# Designing a minibinder for a Smg homolog

The binder covers a largely helical surface of the Smg homolog from Betaproteobacteria, where aromatic and aliphatic side chains lie among charged ones.

Target sequence: MFEVLVYMFENYFESDIHPDHETLSKELFAAGFDQEDINGAFDWYSALESMSEESDAQLGTAGIRIYSEAETKRLSADSLSFMMFLEQAKVLTPAQRELVIDRAMALSQPEVGLEETRWIVLMALWNQDKANDYLFVEDAMFNDNRPTLH

Starting binder, 72 residues: QDEAKKLKKEFDKSLSDFFKKFEKNGDGKDSKSKKLAIKLRFLYALFLYYLANGDDEKAYEAYLKFKKLFNQ

Co-folded model of the target and the binder:
Amino acid sequence: MFEVLVYMFENYFESDIHPDHETLSKELFAAGFDQEDINGAFDWYSALESMSEESDAQLGTAGIRIYSEAETKRLSADSLSFMMFLEQAKVLTPAQRELVIDRAMALSQPEVGLEETRWIVLMALWNQDKANDYLFVEDAMFNDNRPTLH
Amino acid sequence: QDEAKKLKKEFDKSLSDFFKKFEKNGDGKDSKSKKLAIKLRFLYALFLYYLANGDDEKAYEAYLKFKKLFNQ
Repeated sequence: MFEVLVYMFENYFESDIHPDHETLSKELFAAGFDQEDINGAFDWYSALESMSEESDAQLGTAGIRIYSEAETKRLSADSLSFMMFLEQAKVLTPAQRELVIDRAMALSQPEVGLEETRWIVLMALWNQDKANDYLFVEDAMFNDNRPTLH
Repeated sequence: QDEAKKLKKEFDKSLSDFFKKFEKNGDGKDSKSKKLAIKLRFLYALFLYYLANGDDEKAYEAYLKFKKLFNQ
């Protein structure tokens, strides 16, 4: 499932290519993916898009997120550390963090590592189209949460 | 080390130049420019993350992807 999502993003969505569902399914099958993985990827990405359109005013707090036992079993320590870093760096809002966690938990694999989490974050940011907010606050973004190199 | 500090300076300069152009012109209204900015910012965050964890190889890969995308 996850490999189909990466292929779809790299070969279609990143280039703003949006074939109809049937055409995309046939091309993914011809690329060597099985139909079950293709269907799972479509459902996963459709849910991402649907959730990205929703407003979530309850997640504006700056508090540390406490992860459940189920989440810590599925999300690797590196994945959790990465998301915490991105939120501190103002790359993710708390709402986007919850979106990323939800979509990571919906993957069909037993563990979600750093590679998978990087892609999920990119897909979440890409679907929410909030680049303007970050572009016009450049100085604050680069001064607030950059790691020290010393 | 010294190489990582050089890459960070180049990265910071390239991002600063991009944001100045985008802010001045107001051209960030179209979807393609917004998506480009999202990708550039994401690659910078990856670069900083890998530097903080001492993974200079992956930090350099993020830098190369950024430069390629920025020069488009």

All structures and outcomes here are computed by a prediction model, and real binding may differ.

Initially, binder helix 2 makes most of the contacts, reaching from target W126 across L122 and R118 to F82 and F85. Every swap is in the binder, and each mutant is compared with the current lead, the best design so far.

## 1. F22→S, R41→K

Problem: What do F22→S in helix 1 and R41→K in helix 2 do?

Solution: Predicted affinity holds steady, and the starting design remains the lead. Serine loses the contact with target F136, and lysine loses the hydrogen bond to the backbone of target K90. The binder repositions and its K35 pairs with target D16, perhaps compensating.

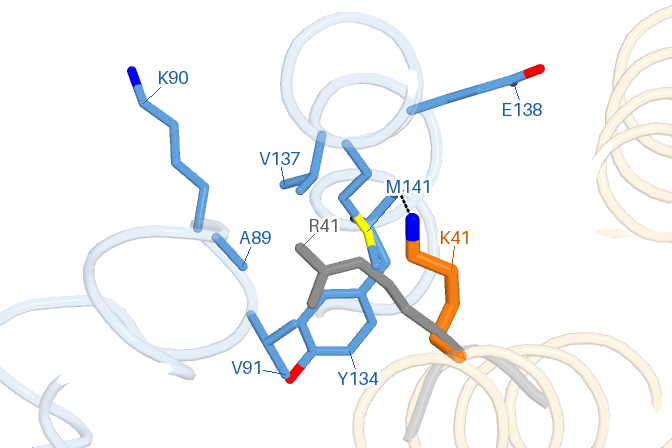
R41→K near target K90, Y134 and V137, with the old side chain gray, the new one orange and target residues blue. Only one of the repeated predictions is pictured each time, with dashes for its possible hydrogen bonds; the text follows the consensus of the predictions, so the two can differ.

## 2. L15→V, F22→L

Problem: How does helix 1 take the smaller side chains of L15→V and F22→L?

Solution: Predicted affinity barely moves, so neither swap is kept. Position 15 stays off the target, while L22 trades target F136 for Y134 in a shifted pose. A ring at 22 seems dispensable.

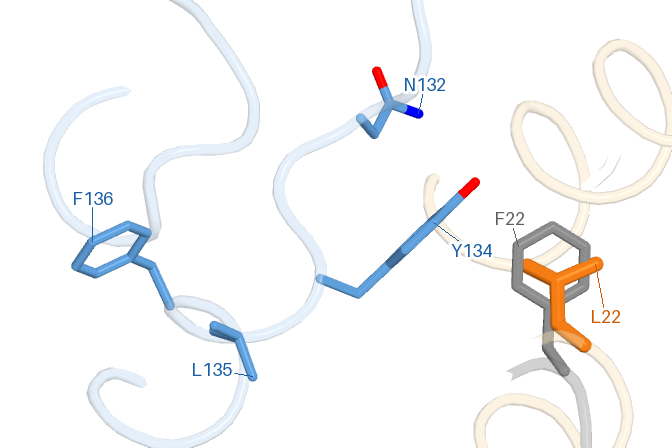
F22→L near target Y134 and F136.

## 3. K35→N, R41→Q, L46→V, Y49→H

Problem: What follows from K35→N, R41→Q, L46→V and Y49→H along helix 2?

Solution: Predicted affinity decreases sharply, and the mutant is dropped. The original residues touched target W126, K90, F82 and F85, among others. Shortening all four may remove too much contact, but the mutant cannot be placed reliably, leaving the cause uncertain.

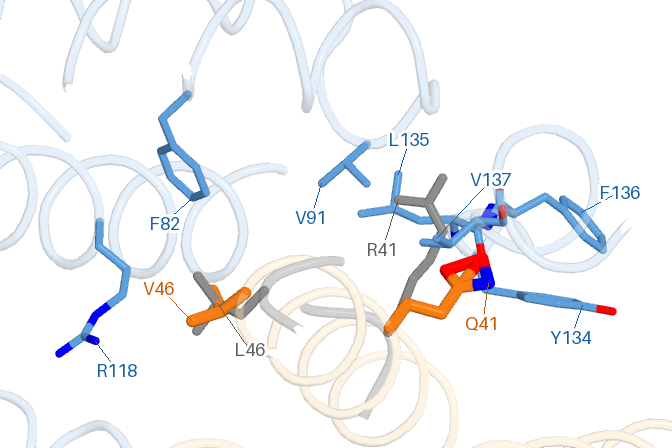
R41→Q and L46→V with target F82, V91 and R118.

## 4. L15→F, F19→L

Problem: What if L15→F and F19→L move a ring along helix 1?

Solution: The lead stays, with predicted affinity essentially unchanged. Neither position touched the target steadily before. The binder shifts and F15 reaches target F142, to no evident benefit.

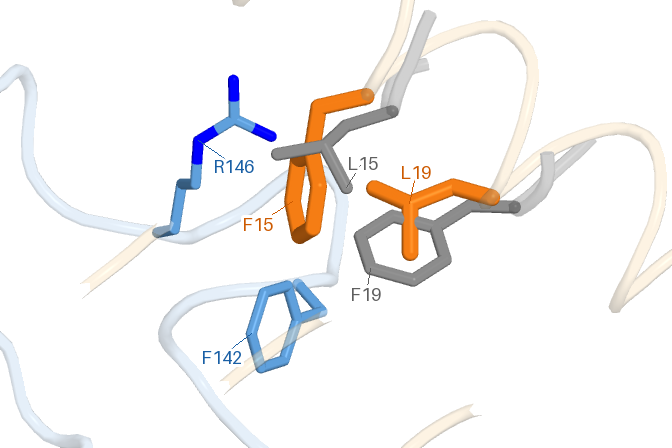
L15→F and F19→L near target F142 and R146, with the old binder overlaid on the new pose.

## 5. F19→Q, E23→R

Problem: How do F19→Q and E23→R in helix 1 fare?

Solution: Again predicted affinity is level, and the lead stands. Q19 meets target L135 as the binder moves, while position 23 remains unengaged. At this stage, F19 has no steady contact to lose.

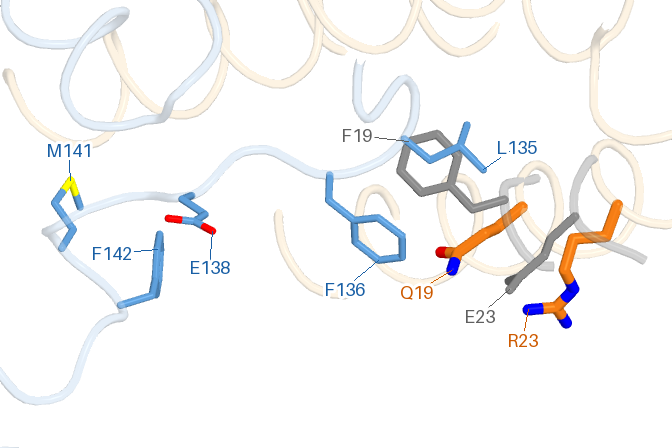
F19→Q and E23→R near target L135, E138 and F142.

## 6. K35→L, F42→L, Y49→W, A52→E

Problem: What happens with K35→L, F42→L, Y49→W and A52→E in helix 2?

Solution: Predicted affinity increases, making this the current lead. In a new pose, L35 loses a backbone hydrogen bond to target W126 but still lies against it, adding F9 and E14. L42 keeps target V121 and L122, exchanging R118 for L125. E52 reaches target H150.

W49 retains the tyrosine's contacts with target F82, F85 and L114, reaches D78 and hydrogen-bonds to S81. Its larger ring plausibly covers this patch better, though no single swap can be credited.

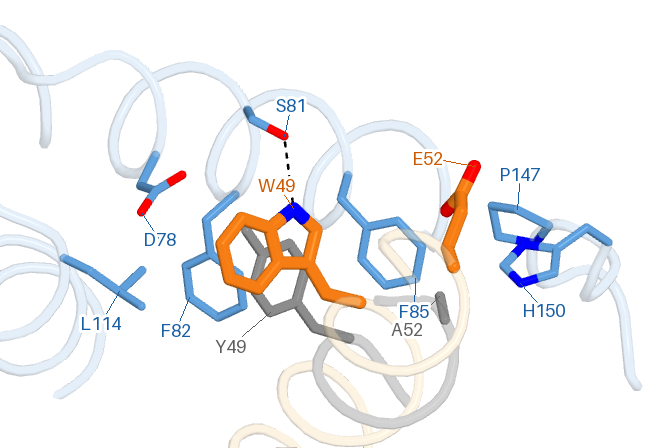
Y49→W and A52→E with target S81, F82, F85 and H150.

## 7. D30→S

Problem: Does D30→S, in the loop before helix 2, matter?

Solution: It leaves predicted affinity about the same and is not kept. Neither residue engages the target, although the binder moves and its F19 leaves target F142.

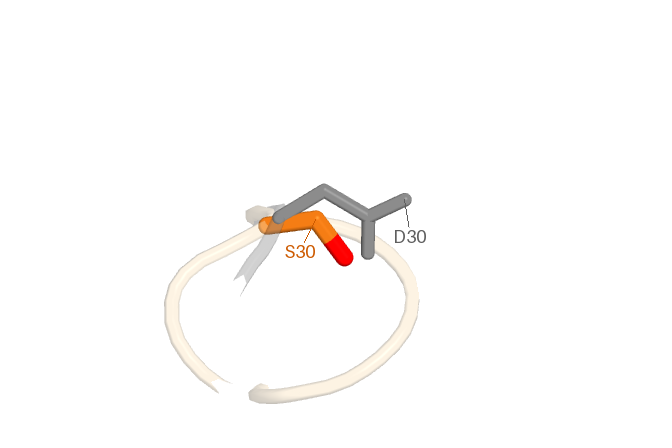
D30→S, with the old binder overlaid on the new pose and no target residue close enough to draw.

## 8. F19→W, W49→P, E52→L

Problem: What comes of F19→W in helix 1 with W49→P and E52→L in helix 2?

Solution: A large decrease in predicted affinity rules this mutant out, and its placement is unreliable. In the lead, F19 touches target V137 and F142, and E52 touches target H150. Proline is the likeliest culprit, since it removes the ring covering target F82 and F85 and tends to break helices.

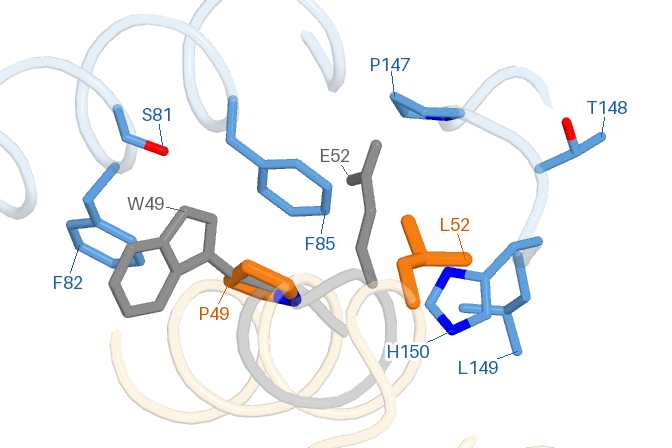
W49→P and E52→L near target F82, F85 and H150, with the mutant overlaid on the lead's pose.

## 9. K34→R

Problem: What does K34→R do early in helix 2?

Solution: This swap increases predicted affinity and is carried forward. Lysine only grazed target W126, D129 and Y134, whereas arginine forms a salt bridge with D129 and rests against L135. Its longer reach and broad charged tip probably suit the aspartate. Binder R41 also gains a hydrogen bond to the backbone of target V137.

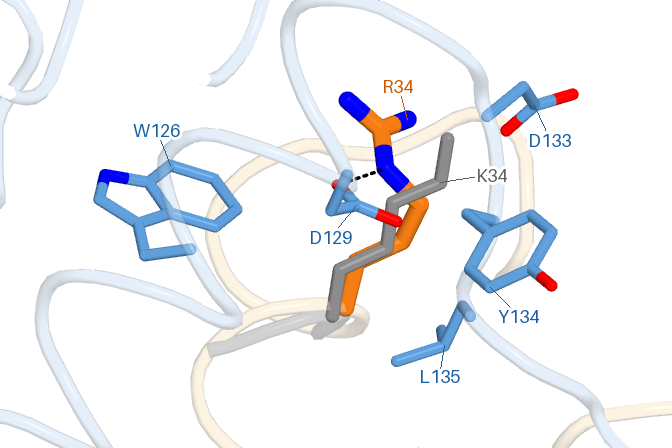
K34→R with target D129 and L135.

## 10. S16→E

Problem: What is the effect of S16→E in helix 1?

Solution: Predicted affinity is little changed, so the lead is retained. Serine brushed target N145, and glutamate finds no partner. The binder shifts and its R41 loses a salt bridge to target D139, apparently at little cost.

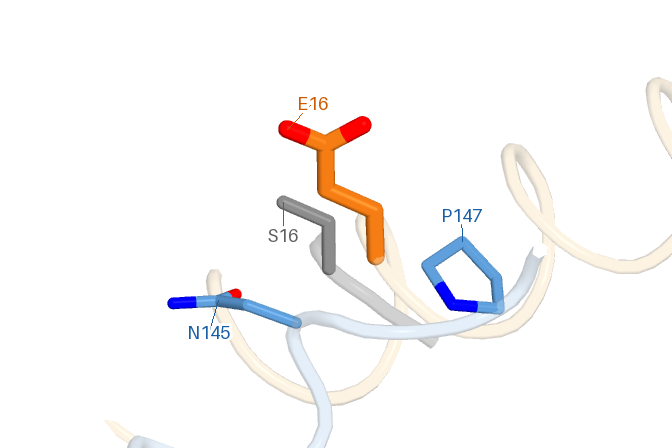
S16→E near target N145 and P147.

## 11. S31→K

Problem: How does S31→K fare at the start of helix 2?

Solution: With no clear change in predicted affinity, it is set aside. Lysine lies along target W126, which serine only skimmed, and pairs with target D16. However, binder R34 loses target L135 and binder R41 loses target D139, so gains and losses may cancel.

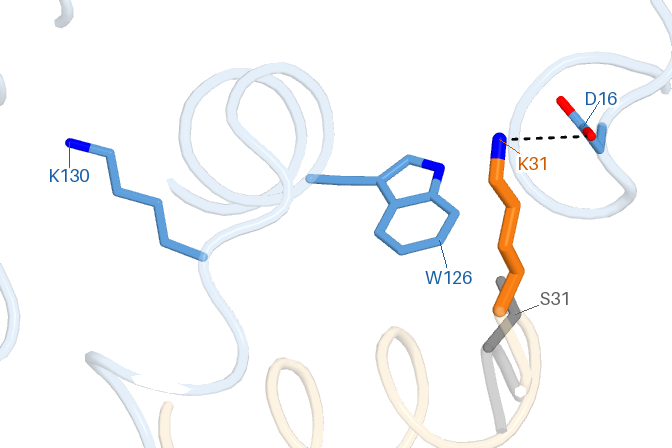
S31→K with target D16 and W126.

## 12. D12→S, S16→E, E23→K

Problem: What do D12→S, S16→E and E23→K do together in helix 1?

Solution: They increase predicted affinity and give a new lead. S12 and E16 make no steady contact, and S16→E alone was neutral. K23 brings a positive charge near target E138, while the pose adjusts and binder F19 gains target M141. Either could help, but other contacts are lost and the cause is unresolved.

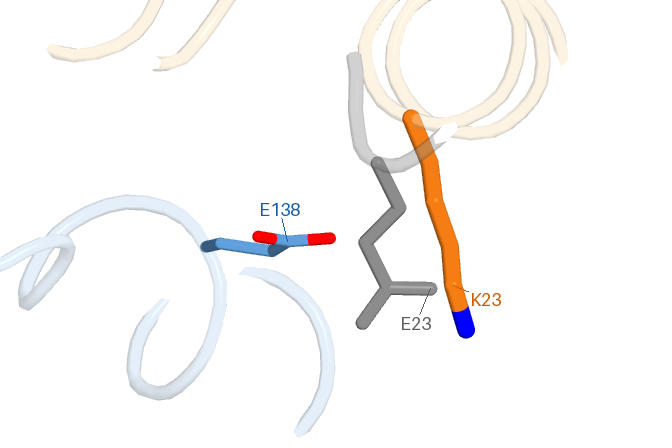
E23→K near target E138.

## 13. F19→L

Problem: What does F19→L do alone in this version of helix 1?

Solution: Predicted affinity decreases, so F19 stays. Phenylalanine spans target V137 and M141, whereas leucine reaches only V137. Binder Y50 also loses target L114. Mutants 4 and 5 tolerated losing the ring, suggesting that it matters only once it sits against the target.

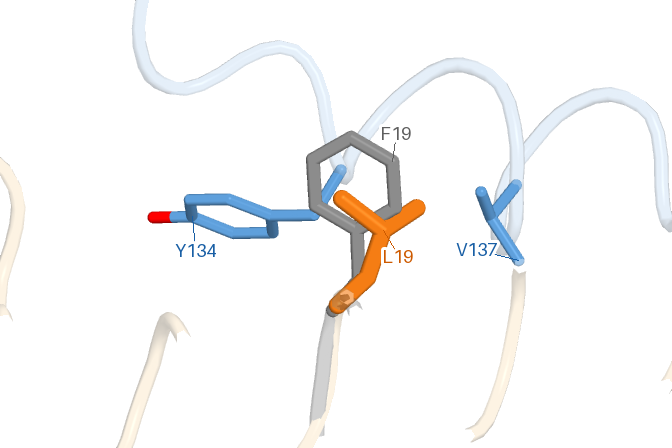
F19→L near target Y134 and V137, with the old binder overlaid on the new pose.

## 14. Q1→S, D55→R

Problem: What about Q1→S at the N-terminus and D55→R in the loop after helix 2?

Solution: An increase in predicted affinity makes this the current lead. Position 1 stays clear of the target. R55 forms a salt bridge with target D78, where aspartate made no contact. That charge reversal is the likelier cause, though it is not tested alone.

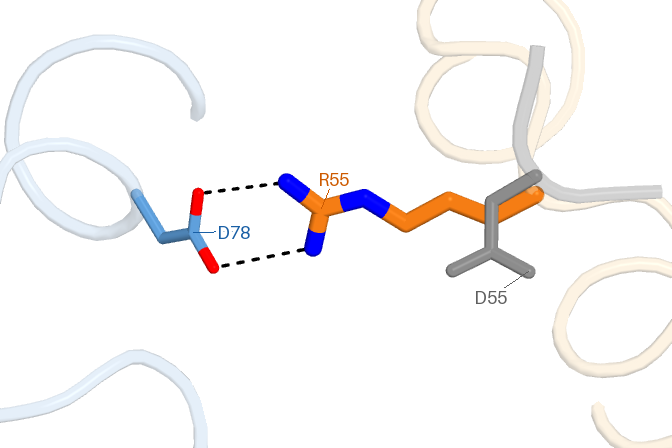
D55→R with target D78.

## 15. K9→A, F19→L, L46→E

Problem: How do K9→A and F19→L in helix 1 combine with L46→E in helix 2?

Solution: Predicted affinity decreases, and the lead stands. Position 9 touches no target residue, and L19 exchanges target V137 and M141 for F142. E46 keeps target F82 and R118 and adds a salt bridge to R118. Charge beside F82 may be costly, but F19→L could explain the decrease by itself.

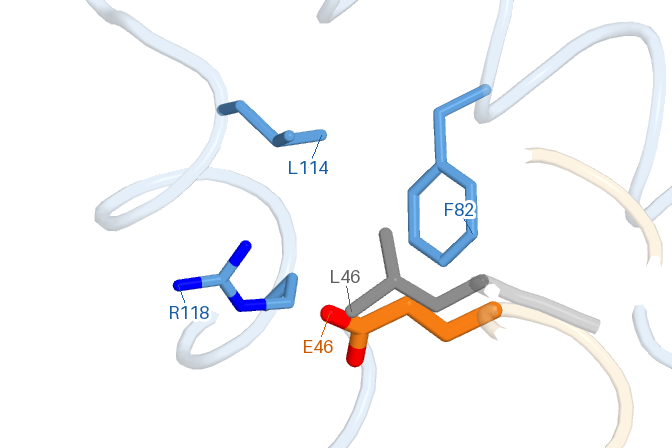
L46→E with target F82, L114 and R118.

## 16. S12→H, I38→V, L43→N, R55→H

Problem: What results from S12→H in helix 1, I38→V and L43→N in helix 2, and R55→H beyond it?

Solution: Predicted affinity decreases steeply, and the mutant is discarded. H12 reaches target F142, but N43 loses a light contact with target R118. V38 keeps target L125 while trading W126 and F136 for L122 and Y134. H55 loses the salt bridge to target D78. The changes at 38 and 55 plausibly cost most.

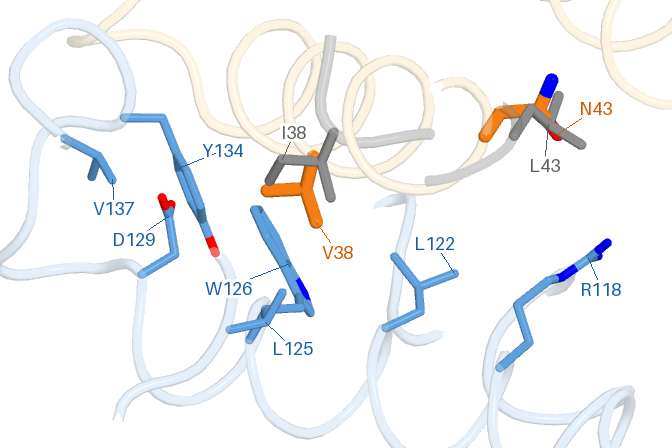
I38→V and L43→N near target R118, L125 and W126.

## 17. A37→I

Problem: What does the extra bulk of A37→I do in helix 2?

Solution: It decreases predicted affinity, so alanine stays. Alanine brushes target V137, and isoleucine makes no steady contact. So small a change in contacts does not explain the result, though isoleucine's weaker preference for helices may contribute.

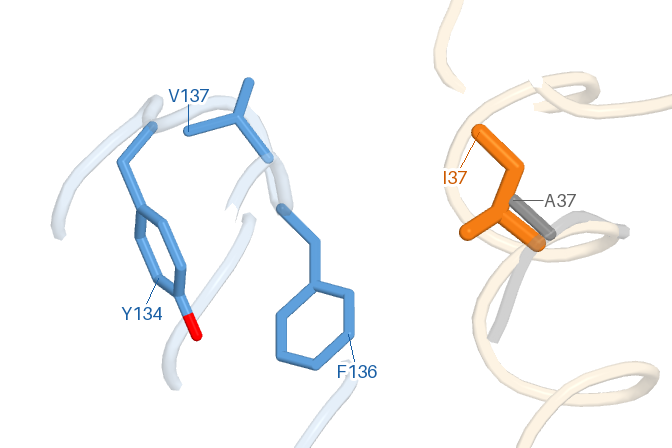
A37→I near target Y134, F136 and V137.

## 18. R34→L, I38→Q, N53→E

Problem: What happens to helix 2 with R34→L, I38→Q and N53→E?

Solution: The mutant is rejected on a large decrease in predicted affinity. L34 touches target W126 and A131 but cannot form the salt bridge to D129. Polar Q38 only skims the nonpolar patch around target L125 that isoleucine covered, and E53 merely grazes target S81. The first two swaps probably account for the loss.

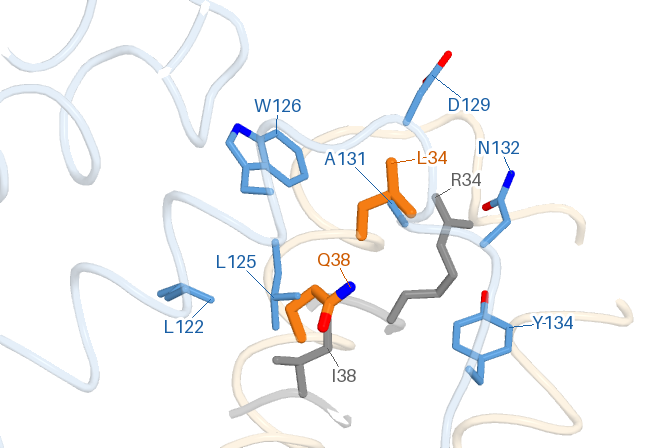
R34→L and I38→Q near target L125, W126 and D129.

## 19. R34→F, I38→M, Y44→F

Problem: How do R34→F, I38→M and Y44→F fare in helix 2?

Solution: Predicted affinity decreases greatly, leaving the lead in place. F34 leaves target D129 and Y134 for W126, M38 exchanges target F136 for L122, and F44 gains target M141 and F142. The new nonpolar contacts apparently cannot replace the salt bridge and isoleucine's fit. As in mutant 18, positions 34 and 38 change together, so their shares are unknown.

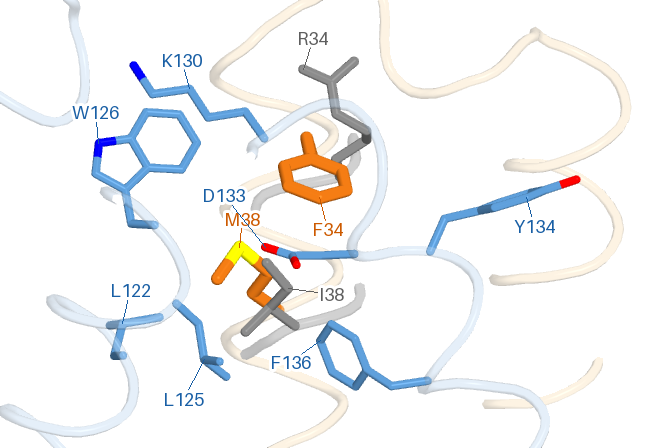
R34→F and I38→M near target L125, W126 and F136.

## What this target wants

The best design is mutant 14, which carries the swaps of mutants 6, 9, 12 and 14. Its predicted affinity is far higher than the start's, and its interface is modelled with confidence.

Final binder: SDEAKKLKKEFSKSLEDFFKKFKKNGDGKDSKSRLLAIKLRLLYALFLWYLENGRDEKAYEAYLKFKKLFNQ

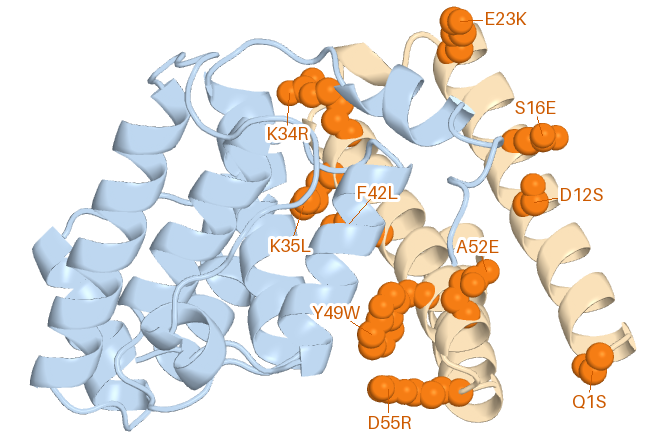
The final complex, with the target pale blue, the binder pale orange and side chains that differ from the start as orange spheres.

The predictions favor a nonpolar face on binder helix 2. L35, I38 and L42 cover the patch around target L122, L125 and W126, while L46, L48 and the large ring of W49 cover target F82 and F85. From helix 1, aromatic F19 spans target V137 and M141.

Around this core, they favor positive side chains facing target acids. Binder R34 pairs with D129, the best-supported case, and binder R55, K23 and K39 pair with D78, E138 and E14. An added salt bridge is not always enough, as S31→K shows.

The predictions argue against leucine at binder position 19 in the final pose and isoleucine at 37. With less certainty, because the swaps came in groups, they also disfavor proline at 49, removing the arginines at 34 and 55, and replacing I38.